Antibody replacements against UPF0434 protein HMPREF9336_01480

The target is UPF0434 protein HMPREF9336_01480, from Actinomycetota: MAIDAKLLEILACPQDHGPLLYVADELLYNPRLRVAYPVENGLPVLLADHARAVDEAEHEKILATAQQ

The starting antibody Fv, numbered sequentially along each chain: VH: EVQLVQSGAEVKKPGSSVKVSCKASGGTFSNPTSSWVRQAPGQGLEWMGGITPKFGRTNYAQKFQGRVTITADESTSTAYMELSSLRSEDTAVYYCARINSLDPATYIWGQGTLVTVSS VL: NFMLTQPHSVSESPGKTVTISCTRSSGKIRRNGVYWYQQRPGSAPTTVIYRFDQRASGVPDRFSGSIDSSSNSASLTISGLKTEDEADYYCQSWDLYHPGMVFGGGTKLTVL

A model of the two together, with the target as the first chain:
Amino acid sequence: MAIDAKLLEILACPQDHGPLLYVADELLYNPRLRVAYPVENGLPVLLADHARAVDEAEHEKILATAQQ
Amino acid sequence: EVQLVQSGAEVKKPGSSVKVSCKASGGTFSNPTSSWVRQAPGQGLEWMGGITPKFGRTNYAQKFQGRVTITADESTSTAYMELSSLRSEDTAVYYCARINSLDPATYIWGQGTLVTVSS
Amino acid sequence: NFMLTQPHSVSESPGKTVTISCTRSSGKIRRNGVYWYQQRPGSAPTTVIYRFDQRASGVPDRFSGSIDSSSNSASLTISGLKTEDEADYYCQSWDLYHPGMVFGGGTKLTVL
Repeated sequence: MAIDAKLLEILACPQDHGPLLYVADELLYNPRLRVAYPVENGLPVLLADHARAVDEAEHEKILATAQQ
Repeated sequence: EVQLVQSGAEVKKPGSSVKVSCKASGGTFSNPTSSWVRQAPGQGLEWMGGITPKFGRTNYAQKFQGRVTITADESTSTAYMELSSLRSEDTAVYYCARINSLDPATYIWGQGTLVTVSS
Repeated sequence: NFMLTQPHSVSESPGKTVTISCTRSSGKIRRNGVYWYQQRPGSAPTTVIYRFDQRASGVPDRFSGSIDSSSNSASLTISGLKTEDEADYYCQSWDLYHPGMVFGGGTKLTVL
């Protein structure tokens, strides 16, 4: 289930207030801080306790996908 | 009410280093991303770097890479910025800023620390 | 990277309306978010507008923010100008991929 497009326009990362990438309908990703947040049934879970760090390999994969 | 309190003004000679502290006090403690921003006399705001302790990330502006070190001590709610190899153009007010834990839509800023570099 | 360009100064009389522009040189302004800060002489900056058009707590409704995607710019509009509005105003945004706050050059508002 995808996030509503109008909601996507207002989402910001709780760590730096900057923009997020929406990846594969599954993740909201901050490439600056390398932190990913889950999307559950089209609802963003923008909580530090639900976030995970992204390593260099996954980061590169995400960026390759987003640039297509 | 959360406040950021910075260390006092400093006068430094060229080639030396300065370390500015920024302590969060009052209200609910939180330590999200902390940023350091400077302002030379009569000039604008310039981001220097920031730290996100929860995720182990420290980032620096390219201009300051190699001269700036930003650290945090979560047990004392204090962030530090150290700038080395000081030059006269580093004379500025140095601010710390971070997300307001009581109003996450906004940033709170420390009062600023004047660093004067003179020969 | 990119730049945010603001006018160096603007002035207007009490009770009038002023608009301060902020033009982004590359990358879409709508995608990256815009904050506006007020800085009175001798003081630290304070947030006035977050996320394009949202007023920070305690900011009067005579302050408003907007964007224009076609010119890739944001605007801060202050209606019913008061002498207490005299300050420097900065816009700020992010690069989507590179860390750091990017500030405009600042605009000195004079209320005469």

All structures and effects on binding come from computer modelling, not from measurement.

Step 1. What does VH T33L, in CDR-H1, do? Result: It is predicted to impair binding. VH Thr33 hydrogen-bonds to the backbone of target Gln15, whereas leucine only grazes target Asp16, Arg32 and Leu33. VH Phe55 and Arg57 also lose contacts, suggesting that a larger, nonpolar side chain unsettles the neighbouring loop.

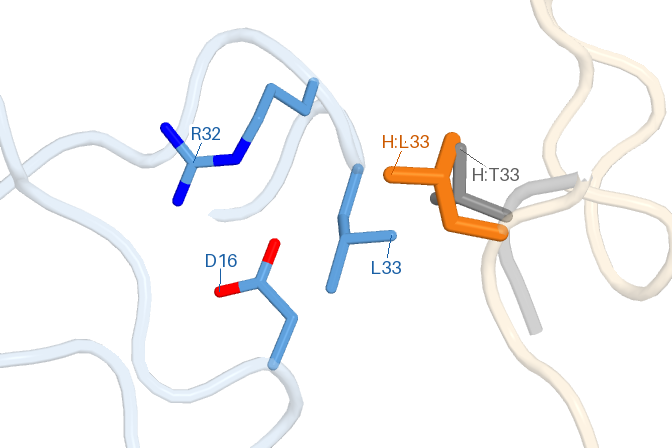
VH T33L near target Asp16, Arg32 and Leu33, with the old binder laid onto the new pose (old side chain gray, new orange, target blue). Each close-up shows one of several predicted models, with close polar atoms joined by dashes; the text follows the consensus of the predictions, so the two can differ.

Step 2. How does the starting design fare with VH P53F plus VL W94E and Y97F? Result: The set is predicted to impair binding severely, and no reliable pose emerges. In CDR-L3, VL Trp94 originally covers target His17, Gly18 and Pro19, while VL Tyr97 meets target Leu21, Pro31 and Leu63. VH Pro53 has no steady contact. Exchanging a broad ring for a charge is a plausible cause, though not an isolated one.

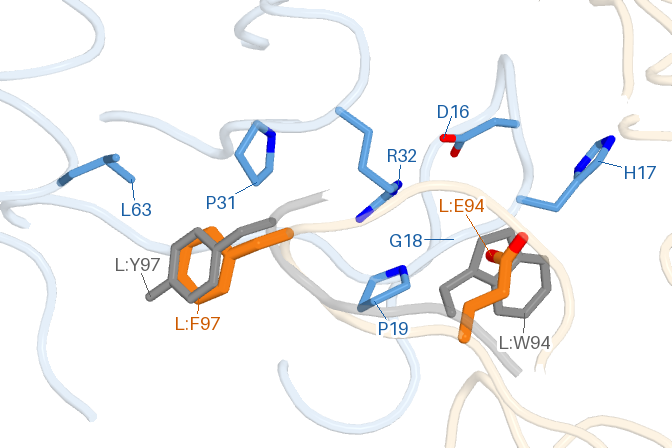
VL Y97F and W94E with target His17, Pro19, Pro31 and Leu63.

Step 3. What follows from VH D103I, in CDR-H3? Result: This replacement is predicted to improve binding, and the variant becomes the template for further steps. Neither side chain touches the target steadily. VL Leu96 gains a contact with target Leu20, but the contacts offer no direct explanation.

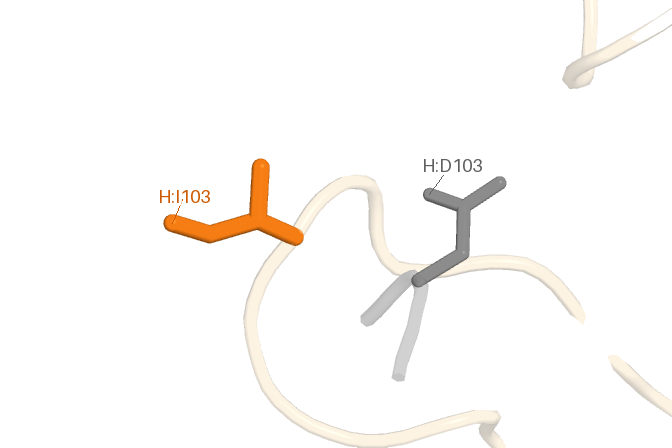
VH D103I, with the old binder laid onto the new pose and no target residue close enough to draw.

Step 4. How do VH F55R and I99V work alongside VL N32R? Result: They are predicted to impair binding greatly, so the template stands. In CDR-H2, VH Phe55 lies against target Gln15, Val35, Ala51, Arg52 and Ala53; arginine retains only Val35, perhaps because this patch prefers a nonpolar ring. VH Val99 still reaches target Asp16 and His17, but VL Arg32 merely brushes target Pro19, on which the asparagine rests.

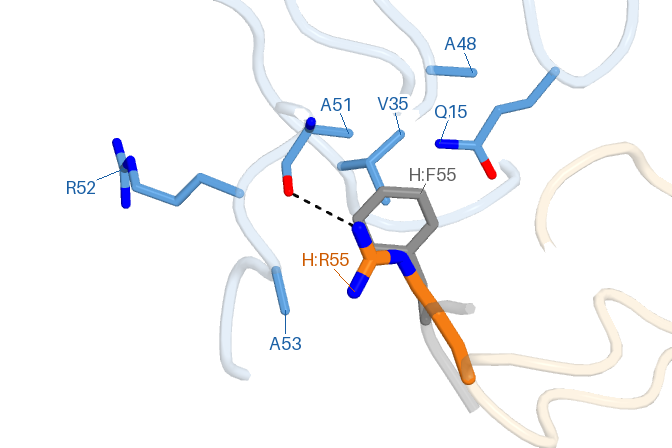
VH F55R with target Gln15, Val35, Ala51 and Ala53.

Step 5. What happens with VH P32T plus VL R31K and W94N? Result: A large impairment of binding is predicted, and the set is dropped. VL Asn94 hydrogen-bonds to the backbone of target His17 but gives up the tryptophan's contact with target Pro19. The other two positions make little contact before or after, so the missing ring is the likeliest cause.

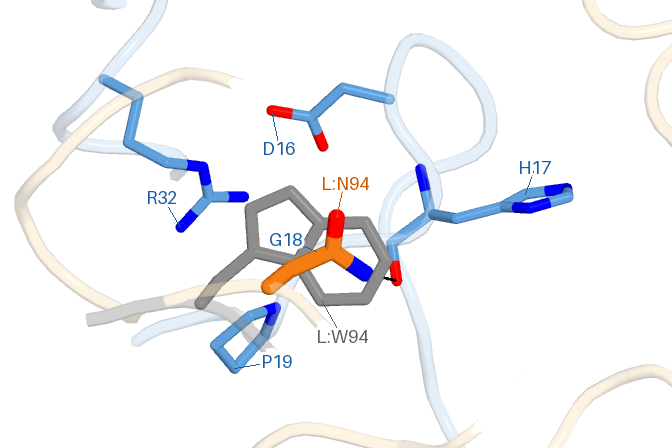
VL W94N with target His17, Gly18 and Pro19.

Step 6. What is the effect of VH T33F and F55T with VL N32V? Result: These are predicted to impair binding sharply and are not kept. VH Phe33 touches target Asp16 and Leu33 but loses the backbone hydrogen bond to target Gln15. VH Thr55, probably too short, leaves the patch around target Val35. VL Val32 preserves the contact with target Pro19, so suspicion falls mainly on the VH replacements.

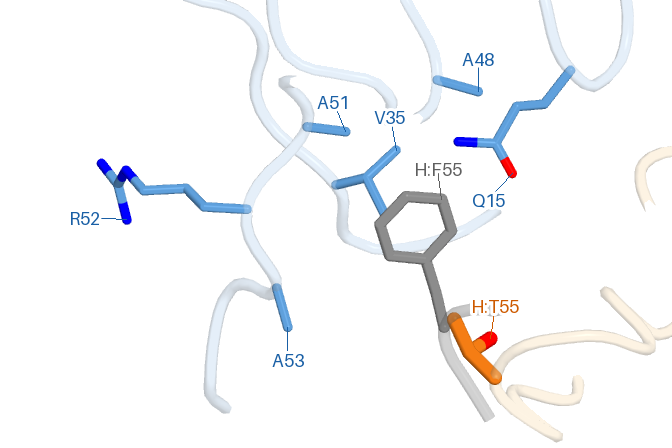
VH F55T with target Val35, Ala51, Arg52 and Ala53.

Step 7. How does the template respond to VL Y35N, R51V and L96S? Result: Predicted binding is heavily impaired, with no dependable pose. In the template, which stays, VL Tyr35 hydrogen-bonds to target His17, VL Arg51 bonds to the backbone of target Ile10, and VL Leu96 nestles against target Pro19, Leu20 and Leu21. The shorter replacements may fail to reach these partners.

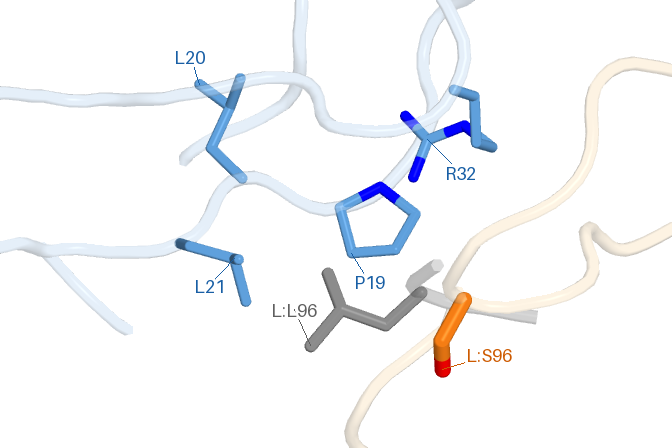
VL L96S with target Pro19, Leu20, Leu21 and Arg32.

Step 8. What do VH R57Y, N59Y and I99N do together? Result: They are predicted to impair binding greatly and are discarded. In the template, VH Arg57 and Asn59 hydrogen-bond to the backbone of target Leu33 and Arg32, respectively, and VH Ile99 touches target Asp16 and His17. Bulky tyrosines may disrupt those bonds, but the new pose is too uncertain to tell.

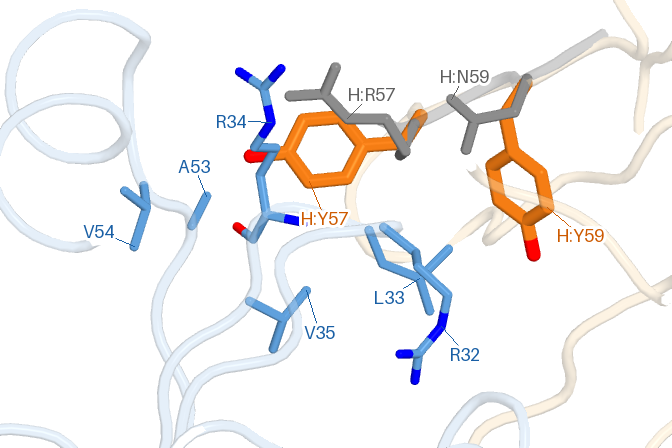
VH R57Y and N59Y, laid onto the earlier design's pose, with target Arg32, Leu33 and Arg34.

Step 9. What about VL W94Y alone? Result: Predicted binding is essentially unchanged, and the template keeps tryptophan. Tyrosine holds on to target His17 and Gly18, loses Pro19 and adds a hydrogen bond to the backbone of target Asp16. One aromatic ring apparently substitutes for another here.

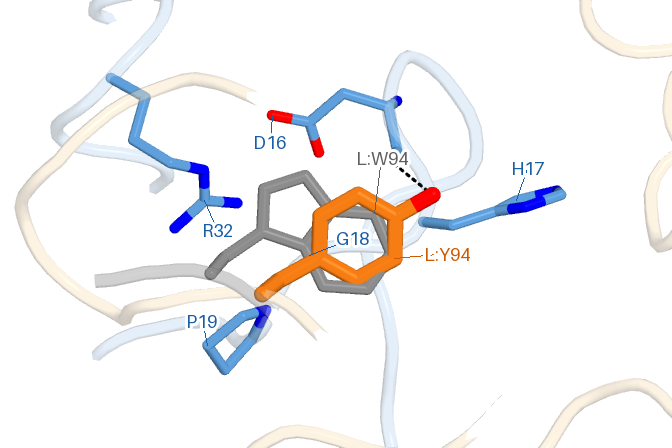
VL W94Y with target Asp16, His17, Gly18 and Pro19.

Step 10. What if VL W94Y comes with VH T52V and I99W? Result: The combination is predicted to improve binding and becomes the template. VH Val52 meets target Leu33, a nonpolar match, in place of threonine's contact with target Gln15. VH Trp99 keeps isoleucine's contacts with target Asp16 and His17, and both it and VL Tyr94 hydrogen-bond to that aspartate's backbone. Given step 9, the gain probably involves one or both VH replacements, perhaps in concert with the tyrosine.

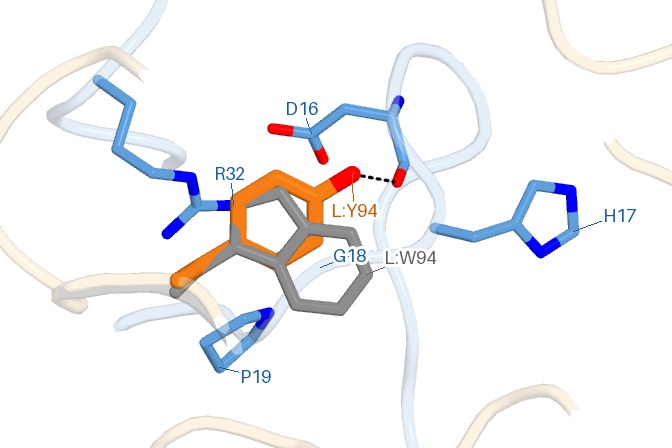
VL W94Y with target Asp16, Gly18, Pro19 and Arg32.

Step 11. How does VH K54I fare with VL R30H and L96W? Result: The prediction is severely impaired binding, without a trustworthy pose, so the template remains. Beforehand, VH Lys54 only skims the target and VL Arg30 touches target Glu9. Tryptophan may be too large for the place VL Leu96 occupies beside target Pro19 to Leu21, although the effects cannot be separated.

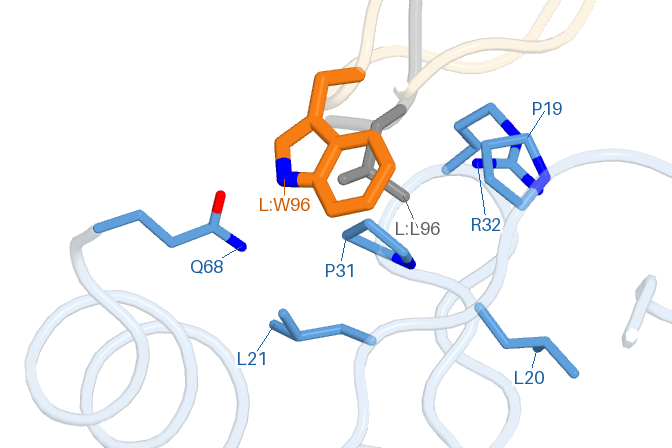
VL L96W with target Pro19, Leu20, Leu21 and Pro31.

Step 12. What comes of VH F55Y and R57I with VL L96E? Result: This set is predicted to impair binding greatly and is set aside. With no reliable pose, only the old contacts offer clues. Isoleucine's side chain cannot reproduce the hydrogen bonds from VH Arg57 to the backbone of target Leu33 and Arg34. Glutamate would bring a charge beside target Leu20 and Leu21, and tyrosine a hydroxyl to the patch around target Val35.

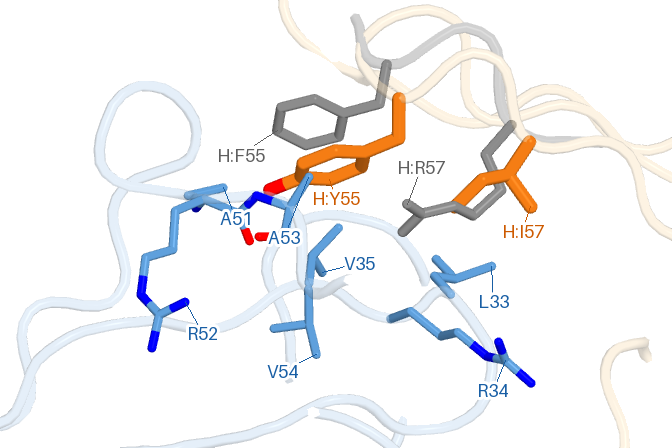
VH F55Y and R57I, laid onto the earlier design's pose, with target Leu33, Arg34, Val35 and Ala53.

Step 13. What changes with VL R51M, Y94S and L96F? Result: Together they are predicted to impair binding strongly, and none is retained. VL Met51 touches target His17 but forfeits arginine's hydrogen bonds to the backbone of target Glu9 and Leu11. VL Ser94 loses all the tyrosine's steady contacts. VL Phe96 keeps most of leucine's, so the other two losses may matter more.

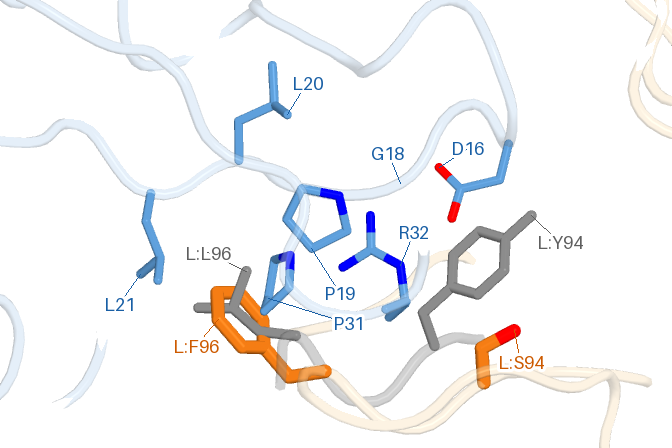
VL L96F and Y94S with target Asp16, Pro19, Leu21 and Arg32.

Step 14. What does VL P99Y, in CDR-L3, do? Result: By itself it is predicted to impair binding greatly, so proline stays. Both residues touch target Arg32, yet VH Phe55 loses target Ala51 and Arg52, and VH Arg57 loses its bond to the backbone of target Arg34. Added bulk or lost loop rigidity may shift how the antibody sits.

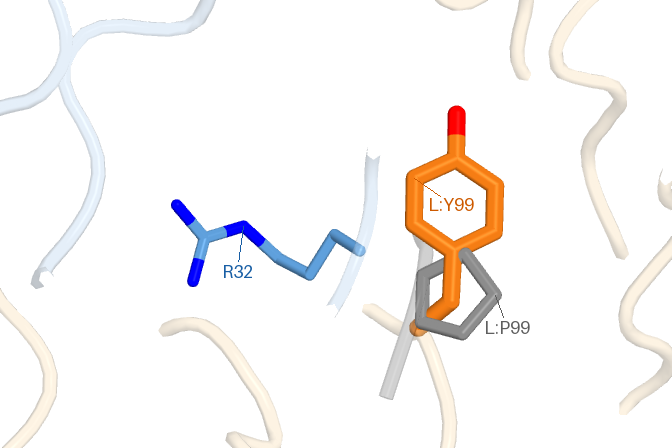
VL P99Y with target Arg32.

Step 15. How do VH S30N and P32A fare with VL Q54E? Result: They are predicted to improve binding and enter the template. Unlike the serine it replaces, VH Asn30 hydrogen-bonds to target Gln15, using its own backbone, and VH Thr33 gains a bond to that glutamine's backbone. VH Ala32 only grazes target Pro14 and Gln15, and VL position 54 still has no steady contact. Removing proline may let CDR-H1 settle closer, but no single replacement can be credited.

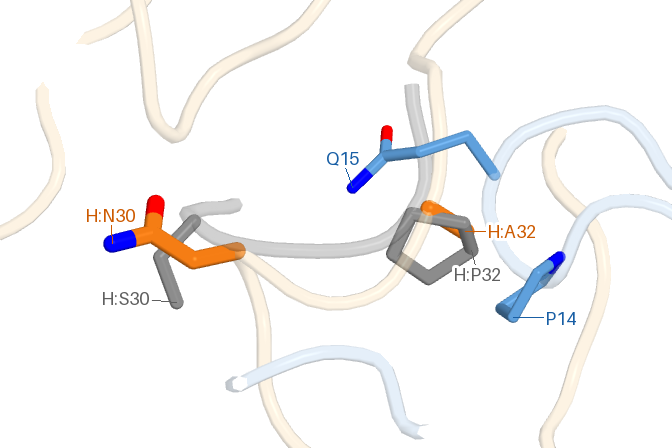
VH P32A and S30N with target Pro14 and Gln15.

Step 16. What is the effect of VL P99W? Result: It is predicted to impair binding severely, and the template is unchanged. VL Pro99 rests against target Arg32, whereas the tryptophan variant has no dependable pose. As in step 14, a large ring seems a poor substitute for compact, rigid proline.

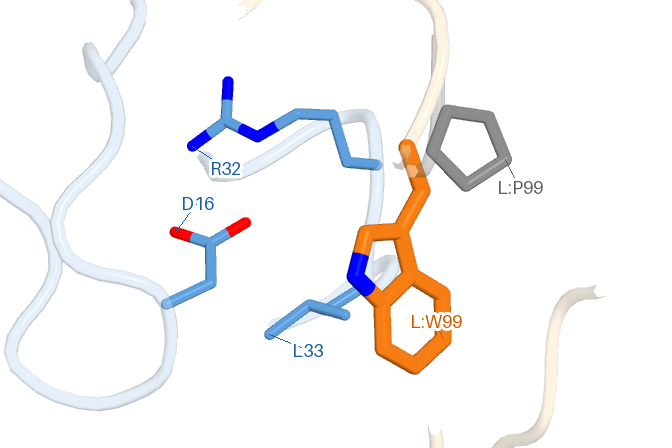
VL P99W with target Asp16, Arg32 and Leu33.

The best design comes from step 15 and is predicted to bind far better than the start. It carries VH S30N, P32A, T52V, I99W and D103I, with VL Q54E and W94Y.

Its sequence: VH: EVQLVQSGAEVKKPGSSVKVSCKASGGTFNNATSSWVRQAPGQGLEWMGGIVPKFGRTNYAQKFQGRVTITADESTSTAYMELSSLRSEDTAVYYCARWNSLIPATYIWGQGTLVTVSS VL: NFMLTQPHSVSESPGKTVTISCTRSSGKIRRNGVYWYQQRPGSAPTTVIYRFDERASGVPDRFSGSIDSSSNSASLTISGLKTEDEADYYCQSYDLYHPGMVFGGGTKLTVL

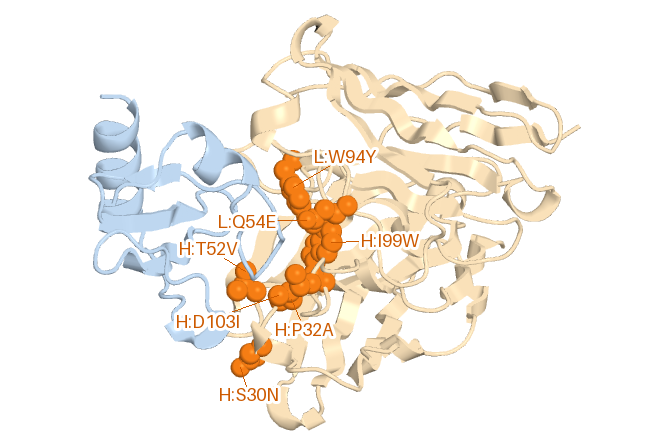
The final complex, with the target pale blue, the binder pale orange and side chains that differ from the start as orange spheres.

The predictions favor a binder that surrounds target Gln15 to Leu21 with close packing and hydrogen bonds to the backbone. That means small, polar VH Thr33 beside target Gln15, and aromatic hydrogen-bond donors, VH Trp99 and VL Tyr94, at target Asp16; tryptophan also serves at VL position 94. VL Tyr35 bonds to target His17, while VL Leu96 and Tyr97 cover the nonpolar surface around target Leu21. Nearby, the models favor nonpolar VH Val52 and Phe55 at target Leu33 and Val35, and long donors, VH Arg57 and VL Arg51, reaching the target backbone.

The clearest things to avoid, each tested alone, are leucine at VH position 33 and large aromatics in place of VL Pro99. Small or charged residues at VL position 94, and replacements of VH Phe55, VH Arg57, VL Arg51 or VL Leu96, also look unfavorable, though that evidence comes only from combinations.